# Antibody variants against a clostridial SCP2 protein

The target was an SCP2 sterol-binding domain-containing protein from Clostridia.

Target sequence: MTYEQVVAKVKAKFADADASSIEGTQAIQINLEGKNVEGIFYIEAKDGKVNVEPYDYHDNWATVTIAPTNLLKILDGKLDPAAAYAADKVVINGSADAVMRILKLAK

Starting antibody Fv, numbered sequentially along each chain: VH: QVQLVQSGPEVKKPGASVKVSCKASGYTFTNSPISWVRQAPGQGLEWLGWINPYNGKTNYAQKFQGRVTMTTDTSTSTASMELRSLRSDDTAVYYCARRIGYYDGTPGPGPGGRFDPWGQGTLVTVSS VL: DIQMTQSPVSLSASVGDRVTITCRASQSVEENLNWYQQKPGRAPKLLIYYADSLQTGGPSRFSGRGSETEFSLTISSLQPEDFATYYCQQYYELPITFGQGTKLEIK

Predicted complex (target, then binder):
Amino acid sequence: MTYEQVVAKVKAKFADADASSIEGTQAIQINLEGKNVEGIFYIEAKDGKVNVEPYDYHDNWATVTIAPTNLLKILDGKLDPAAAYAADKVVINGSADAVMRILKLAK
Amino acid sequence: QVQLVQSGPEVKKPGASVKVSCKASGYTFTNSPISWVRQAPGQGLEWLGWINPYNGKTNYAQKFQGRVTMTTDTSTSTASMELRSLRSDDTAVYYCARRIGYYDGTPGPGPGGRFDPWGQGTLVTVSS
Amino acid sequence: DIQMTQSPVSLSASVGDRVTITCRASQSVEENLNWYQQKPGRAPKLLIYYADSLQTGGPSRFSGRGSETEFSLTISSLQPEDFATYYCQQYYELPITFGQGTKLEIK
Repeated sequence: MTYEQVVAKVKAKFADADASSIEGTQAIQINLEGKNVEGIFYIEAKDGKVNVEPYDYHDNWATVTIAPTNLLKILDGKLDPAAAYAADKVVINGSADAVMRILKLAK
Repeated sequence: QVQLVQSGPEVKKPGASVKVSCKASGYTFTNSPISWVRQAPGQGLEWLGWINPYNGKTNYAQKFQGRVTMTTDTSTSTASMELRSLRSDDTAVYYCARRIGYYDGTPGPGPGGRFDPWGQGTLVTVSS
Repeated sequence: DIQMTQSPVSLSASVGDRVTITCRASQSVEENLNWYQQKPGRAPKLLIYYADSLQTGGPSRFSGRGSETEFSLTISSLQPEDFATYYCQQYYELPITFGQGTKLEIK
């Protein structure tokens, strides 16, 4: 699986996401770190929508470092994000609450 | 170049505590967790736990839960490990090591990561 | 906890020999396995990560393979400086665990 394939799968998980419960603009930056799959992208909740783009984010609420397989398991509902954080399957610098709020918007 | 330099050897009596320090240089200290691993004489390697210097989050091996405290001081780029209620079988060389992911100096993903580099080790001897 | 069992515990070989050390995990660790080399009186040194990736600056005679529960480290042509103890280490889940070590002696 390539970086581009991972980003495409994440985009699909948020394509119909409803971010109307999110006040203002909240964003997290994802640092993918896995064998032969690395790179960055952001997930932004803004104006009731979620945008996923392969760029740096300047005012992100958190930076998340995670293996692509664990990210996809979380988005598929196969791994609880709070449990993953407690077990250090994900490293979060910044607001862990913002990470949980945004990831729960995935369908 | 990335370096981890540890405090000098310690001799302690059973029941005492020991604090080993580890000063990091050559990278952004808050970007990578610091792991602690020990090695009893002639024995293998045993992980004690790690600490994320960004927020102080720790994860300790169950065997040491309640006896170990890991801390950081970001102003001096120093990690410390305190082991309490020492016993003779705590005699070992204690290593700090930077936990890294795929990119050098970036926090490692998942429950673990690889350790690179290691400090030079600190011998702690516990005898009556 | 995931137990890591190395085989053999020790071995002797001659310069130029091909040497293989194995590491077995008590449950799947995927490819989350590292190898370290430790010379007497020194700290361990990272040699292989992600099961088969050689650390930058490491000698090309070292190679790793395996996945899930079965892993091996191979030295294709043993050199005098390869006298050391070798440890495998899983990082699939906490606690981090190491194999018991394989001491390589050169005849």

Every structure and every statement about binding here came from prediction, not from measurement.

## Heavy-chain Gly99 and Asp107, light-chain Trp92

With the starting Fv as template, glycine in place of heavy-chain Arg99, aspartate in place of heavy-chain Pro107 and tryptophan in place of light-chain Tyr92 ranked far lower. Arg99 had grazed target Asp88 and Val91, Tyr92 had brushed target Lys89, and Pro107 had made no lasting contact. The variant could not be placed reliably, perhaps because CDR-H3 changed shape.

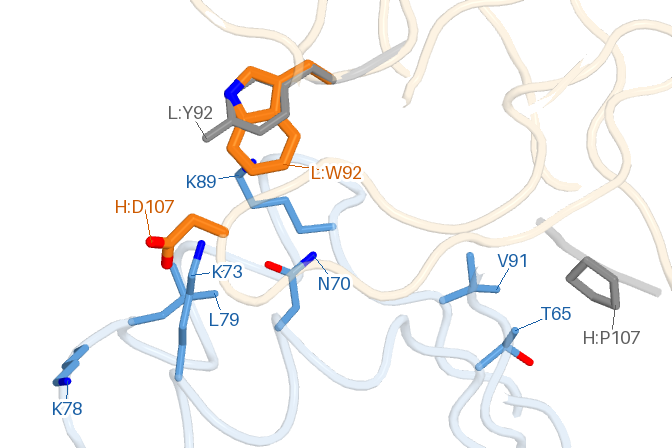
Light-chain Trp92 and heavy-chain Asp107 on the template's pose, with target Thr65, Lys73 and Lys89 (old side chains gray, new orange, target blue). Only one of the repeated predictions is pictured each time, with dashes for its possible hydrogen bonds; some don't hold up in repeat predictions, and the text doesn't count them.

## Heavy-chain Arg54 and Trp99, light-chain Phe50

Arginine in place of heavy-chain Tyr54, tryptophan in place of heavy-chain Arg99 and phenylalanine in place of light-chain Tyr50 were expected to reduce affinity greatly. The heavy-chain tyrosine had rested against target Asn93, the light-chain one against target Lys35. Disturbing both may have mattered, but no dependable pose emerged.

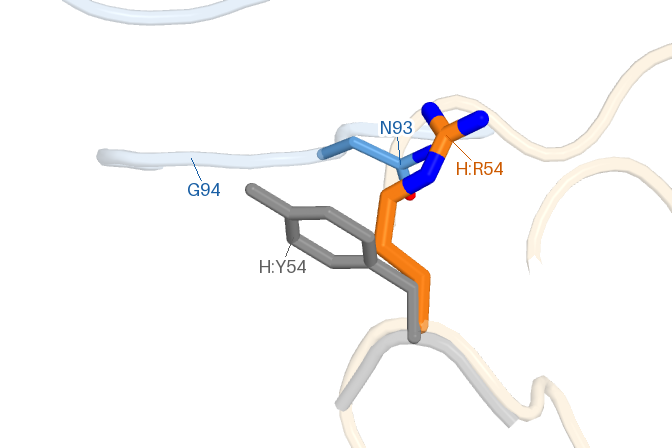
Heavy-chain Arg54 on the template's pose, with target Asn93 and Gly94.

## Heavy-chain Ile54 and Phe103, light-chain Ala31

Isoleucine in place of heavy-chain Tyr54, phenylalanine in place of heavy-chain Tyr103 and alanine in place of light-chain Glu31 proved far inferior by the score. The tyrosines had packed against target Asn93 and against target Glu33 and Glu38, respectively. Glu31 had formed a salt bridge with target Lys35, which alanine cannot do, a plausible contributor to the uncertain pose.

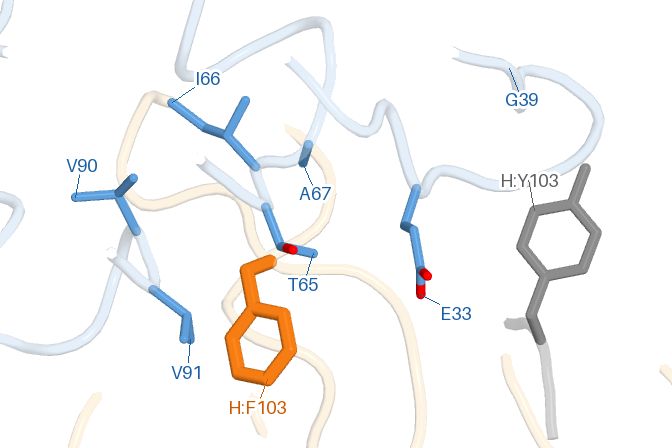
Heavy-chain Phe103 on the template's pose, with target Glu33, Gly39 and Thr65.

## Light-chain Lys53

Lysine in place of light-chain Ser53 ranked much lower and left the binding mode unresolved. This CDR-L2 serine had no persistent target contact, so lost contacts did not explain the result.

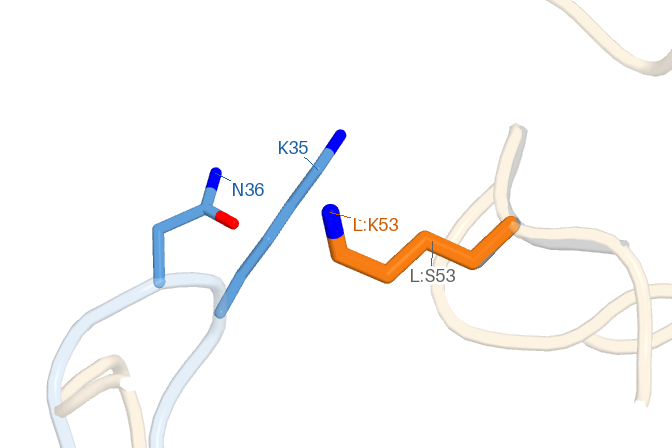
Light-chain Lys53 on the template's pose, with target Lys35 and Asn36.

## Heavy-chain Arg57 and Leu103, light-chain Ser94

Arginine in place of heavy-chain Lys57, leucine in place of heavy-chain Tyr103 and serine in place of light-chain Leu94 were expected to enhance affinity, and this variant became the template.

Arg57 kept the lysine's packing on target Tyr85, its hydrogen bond to that backbone and its salt bridge with target Asp88. Leu103 only skimmed the target glutamates that the tyrosine had packed against. Ser94, where leucine had made slight contact, hydrogen-bonded to target Asp88 and paired backbones with target Ala87. Elsewhere, light-chain Glu30 gained a hydrogen bond to target Thr69. A small hydroxyl side chain suits a carboxylate, although serine's contribution was not isolated.

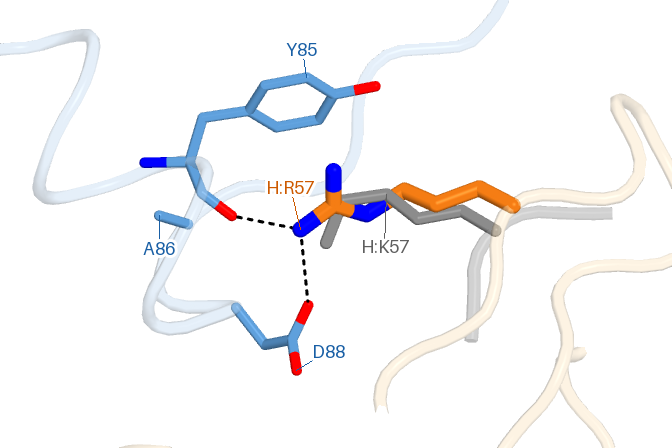
Heavy-chain Arg57 with target Tyr85, Ala86 and Asp88.

## Heavy-chain Leu102 and Leu115, light-chain Lys53

Leucine in place of both heavy-chain Tyr102 and Phe115, with lysine in place of light-chain Ser53, was superior by the score, and all three were carried forward. Position 102 lost its backbone hydrogen bond to target Glu33, while position 115 still had no steady contact. Lys53 now packed against target Lys35. The same lysine had fared badly alone in the starting Fv, so its effect apparently depended on the surrounding sequence.

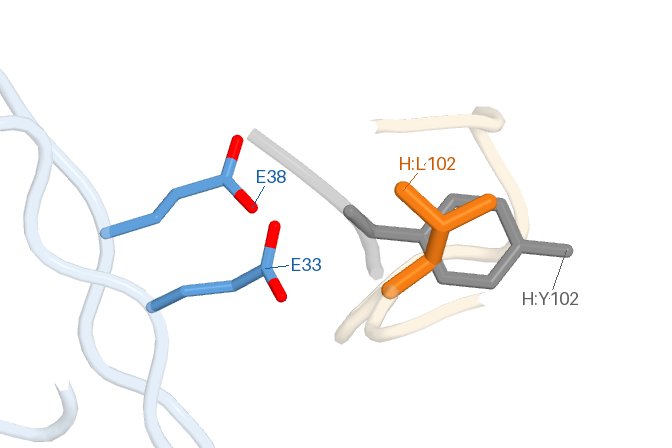
Heavy-chain Leu102 with target Glu33 and Glu38.

## Heavy-chain Lys54, Tyr59 and Asp111

A variant with lysine in place of heavy-chain Tyr54, tyrosine in place of Asn59 and aspartate in place of Pro111 ranked far lower, with no credible pose. Besides removing the ring beside target Asn93, it gave up an amide hydrogen-bonded to target Asp88 and the Ala86 backbone. Pro111 had lain against target Thr65, Ile66, Lys89 and Val91, a partly nonpolar patch where burying a carboxylate would probably be costly.

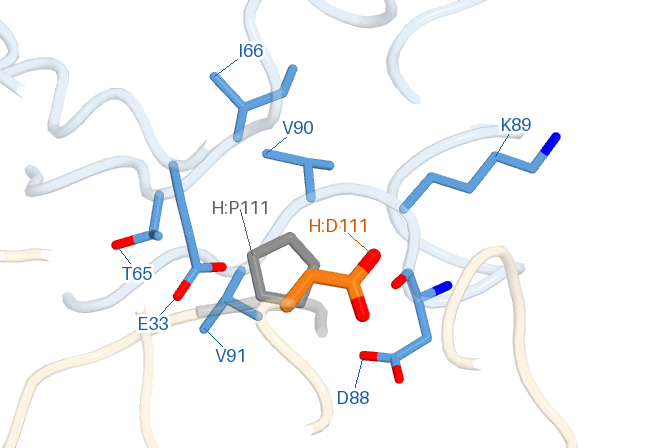
Heavy-chain Asp111 with target Thr65, Ile66, Lys89 and Val91.

## Heavy-chain Glu112

Glutamate in place of heavy-chain Gly112 was expected to reduce affinity. The glycine had just reached target Glu33, and the replacement brought a like charge close to it. Heavy-chain Pro111 also lost its packing on target Val91, suggesting that repulsion had nudged the loop.

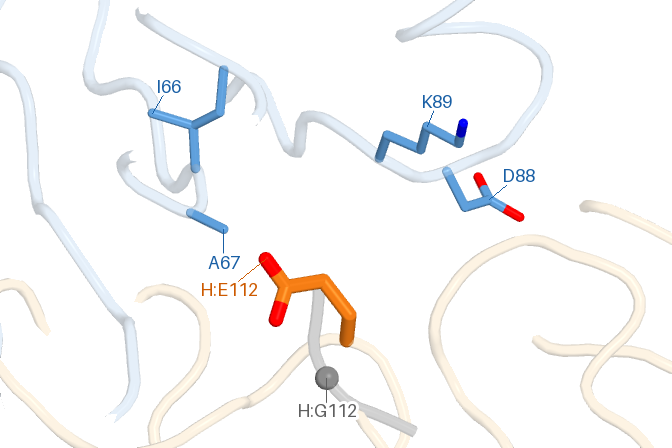
Heavy-chain Glu112 with target Ile66, Ala67, Asp88 and Lys89.

## Heavy-chain Ser50, Gln52 and Tyr55

Serine in place of heavy-chain Trp50, glutamine in place of Asn52 and tyrosine in place of Asn55 were markedly inferior by the score. In CDR-H2, Trp50 had packed against and hydrogen-bonded to target Asp88, Asn52 had hydrogen-bonded to target Asn93, and Asn55 had grazed target Ile92. No reliable complex was predicted, possibly because serine could not fill the indole's space or glutamine overshot its partner.

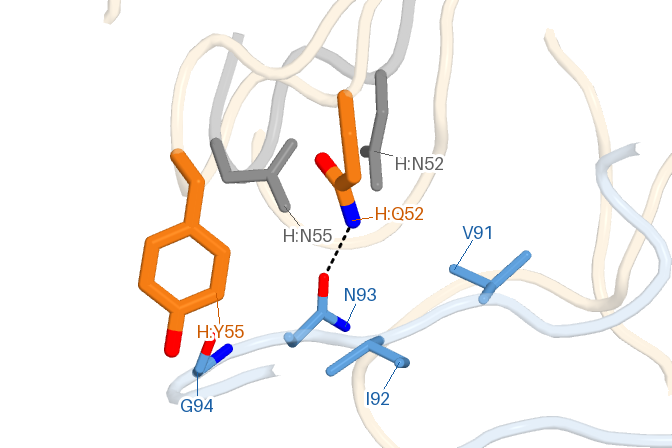
Heavy-chain Tyr55 and Gln52 with target Val91, Ile92 and Asn93.

## Light-chain Arg30, Lys31 and Leu53

With arginine in place of light-chain Glu30, lysine in place of Glu31 and leucine in place of Lys53, affinity was expected to fall sharply. Glu30 had engaged target Thr69 and Lys73, Glu31 had formed a salt bridge with target Lys35, and Lys53 had packed against that same residue. Reversing both CDR-L1 charges probably turned attraction into repulsion, though the pose was too uncertain to show it.

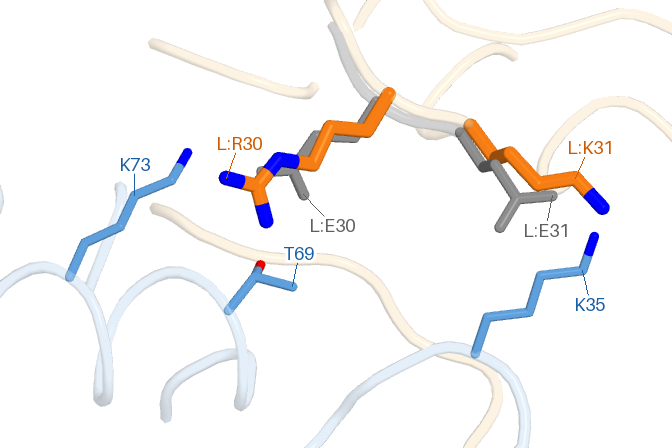
Light-chain Arg30 and Lys31 on the template's pose, with target Lys35, Thr69 and Lys73.

## Heavy-chain Thr54, Tyr59 and His111

Threonine in place of heavy-chain Tyr54, tyrosine in place of Asn59 and histidine in place of Pro111 ranked far below the template and could not be positioned with confidence. The residues facing target Asn93, Asp88 and the Ile66 patch had again changed together. Tyr59 recurred and may have been too bulky beside target Asp88, but it was never tested alone.

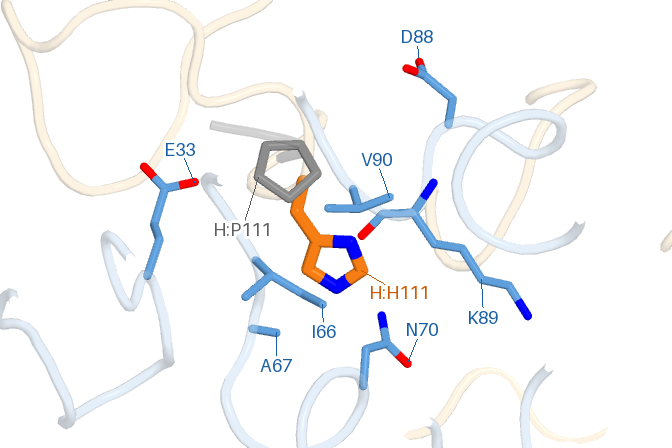
Heavy-chain His111 with target Glu33, Ile66 and Lys89.

## Heavy-chain Tyr103 and Val111, light-chain Arg94

Tyrosine in place of heavy-chain Leu103, valine in place of heavy-chain Pro111 and arginine in place of light-chain Ser94 were inferior by the score.

Tyr103 made more contact than leucine, hydrogen-bonding to the backbone of target Gly34, Asn36 and Val37. Val111 retained much of the proline's packing and added a backbone hydrogen bond to target Glu33. Arg94, however, traded serine's bonds to target Ala87 and Asp88 for one to the Ala86 backbone. Heavy-chain Arg57 lost its salt bridge with target Asp88, and heavy-chain Asn59 and light-chain Glu30 each lost a hydrogen bond. These losses may have outweighed the gains in CDR-H3.

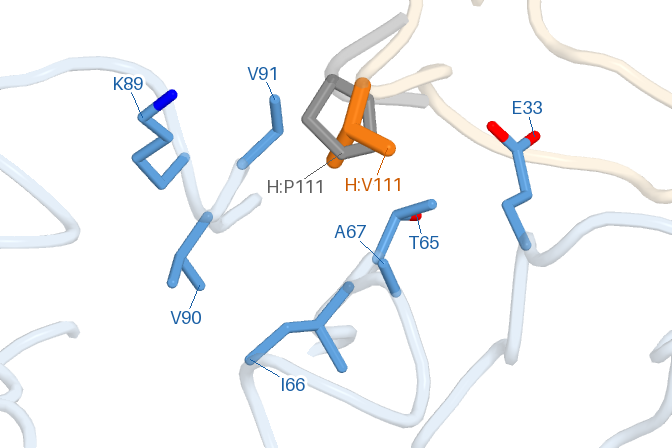
Heavy-chain Val111 with target Glu33, Thr65, Ile66 and Val91.

## Heavy-chain Arg100

Arginine in place of heavy-chain Ile100 ranked higher and gave the new template. Neither residue held a steady target contact, but the pose shifted. Heavy-chain Leu103 settled against target Asn31, Glu38 and Gly39. Heavy-chain Pro111 left target Lys89 and Val91, and heavy-chain Asn59 lost its bond to the target Ala86 backbone. The benefit was presumably indirect, perhaps through the shape of CDR-H3.

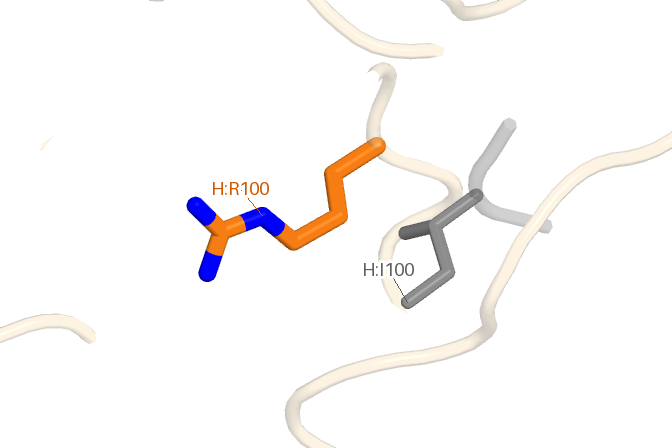
Heavy-chain Arg100, with no target residue near enough to be drawn.

## Light-chain Trp52

Tryptophan in place of light-chain Asp52 was expected to reduce affinity severely. The aspartate had formed a salt bridge with target Lys35, and with the indole no trustworthy pose remained. This single replacement suggested that the site needed the negative charge, the small size, or both.

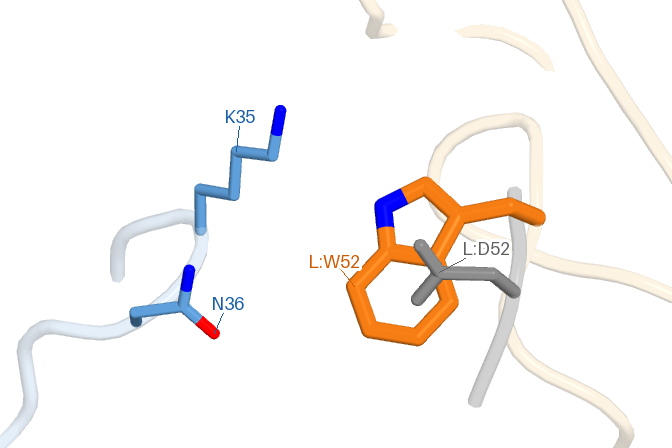
Light-chain Trp52 with target Lys35 and Asn36.

## Heavy-chain Leu110

The variant with leucine in place of heavy-chain Gly110 ranked lower. Glycine had lightly touched target Asp88 through Val91, whereas leucine packed against target Thr65, Ile66 and Val90 and made a backbone hydrogen bond to target Glu33. Light-chain Glu30 and Tyr92 also gained polar contacts with target Lys73. However, heavy-chain Asn52 lost its bond to target Asn93, and heavy-chain Leu103 withdrew from target Asn31 and Gly39. Accommodating leucine seemed to cost more than it returned.

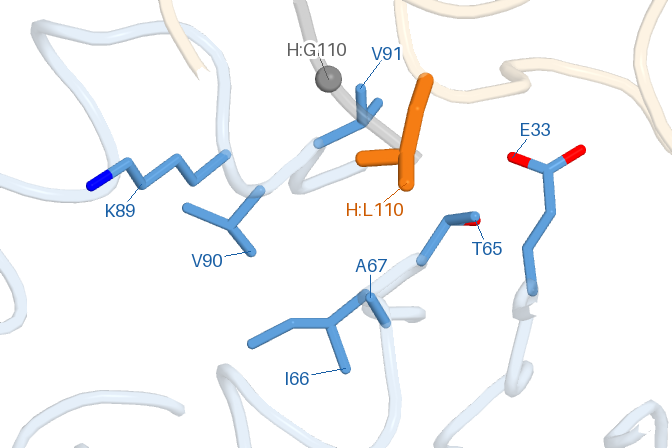
Heavy-chain Leu110 with target Glu33, Thr65, Ile66 and Val90.

## Heavy-chain Arg101, Asp102 and Lys110

Arginine in place of heavy-chain Gly101, aspartate in place of Leu102 and lysine in place of Gly110 were far inferior by the score. Both glycines had only grazed the target, while Leu102 had packed against target Glu33 and bonded to it through its backbone. Charge repulsion there, or the loss of two flexible glycines, might explain why no convincing pose was found.

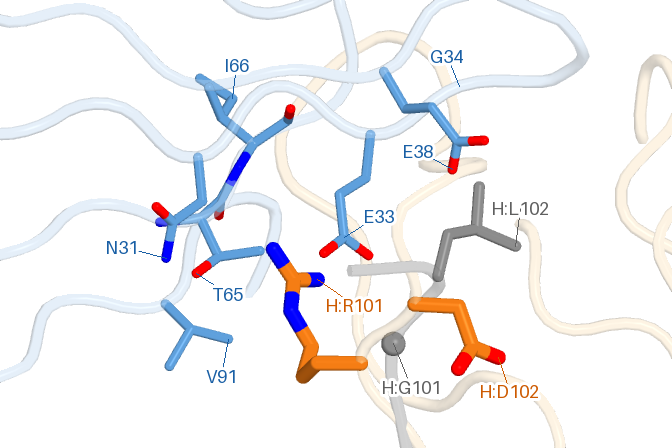
Heavy-chain Arg101 and Asp102 on the template's pose, with target Asn31, Glu33 and Glu38.

## The best design and what the predictions favored

The best design ranked far higher than the starting Fv and had a confidently predicted interface. It carried heavy-chain Arg57, Arg100, Leu102, Leu103 and Leu115, with light-chain Lys53 and Ser94.

Final sequence: VH: QVQLVQSGPEVKKPGASVKVSCKASGYTFTNSPISWVRQAPGQGLEWLGWINPYNGRTNYAQKFQGRVTMTTDTSTSTASMELRSLRSDDTAVYYCARRRGLLDGTPGPGPGGRLDPWGQGTLVTVSS VL: DIQMTQSPVSLSASVGDRVTITCRASQSVEENLNWYQQKPGRAPKLLIYYADKLQTGGPSRFSGRGSETEFSLTISSLQPEDFATYYCQQYYESPITFGQGTKLEIK

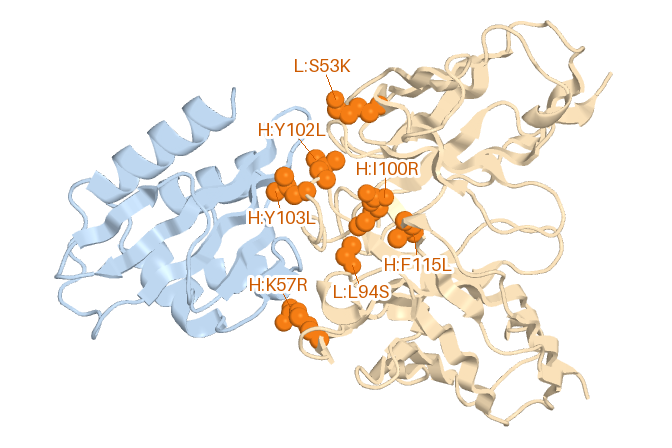
The final complex, with the target pale blue, the binder pale orange and the side chains that differ from the start as orange spheres.

Around target Asp88, the predictions favored heavy-chain Trp50 for packing, a compact hydrogen-bond donor at Asn59 and a positive charge at Arg57, which also engaged target Tyr85. Target Asn93 was met by the amide of heavy-chain Asn52 and the ring of Tyr54.

At target Lys35, they favored carboxylates at light-chain Glu31 and Asp52, with packing from light-chain Tyr50 and Lys53, the latter only in a suitable background.

Around target Glu33, they favored uncharged CDR-H3 residues. Heavy-chain Leu102, Leu103 and Thr106 supplied hydrogen bonds, while Pro107 and Pro109 covered the neighboring patch around target Thr65. Heavy-chain Arg100 helped without a steady contact of its own.

The predictions argued against acidic side chains near target Glu33, loss or reversal of the light-chain charges facing target lysines, and larger residues at heavy-chain Gly110 and Gly112. Added contacts were no guarantee of a higher rank when established ones were lost.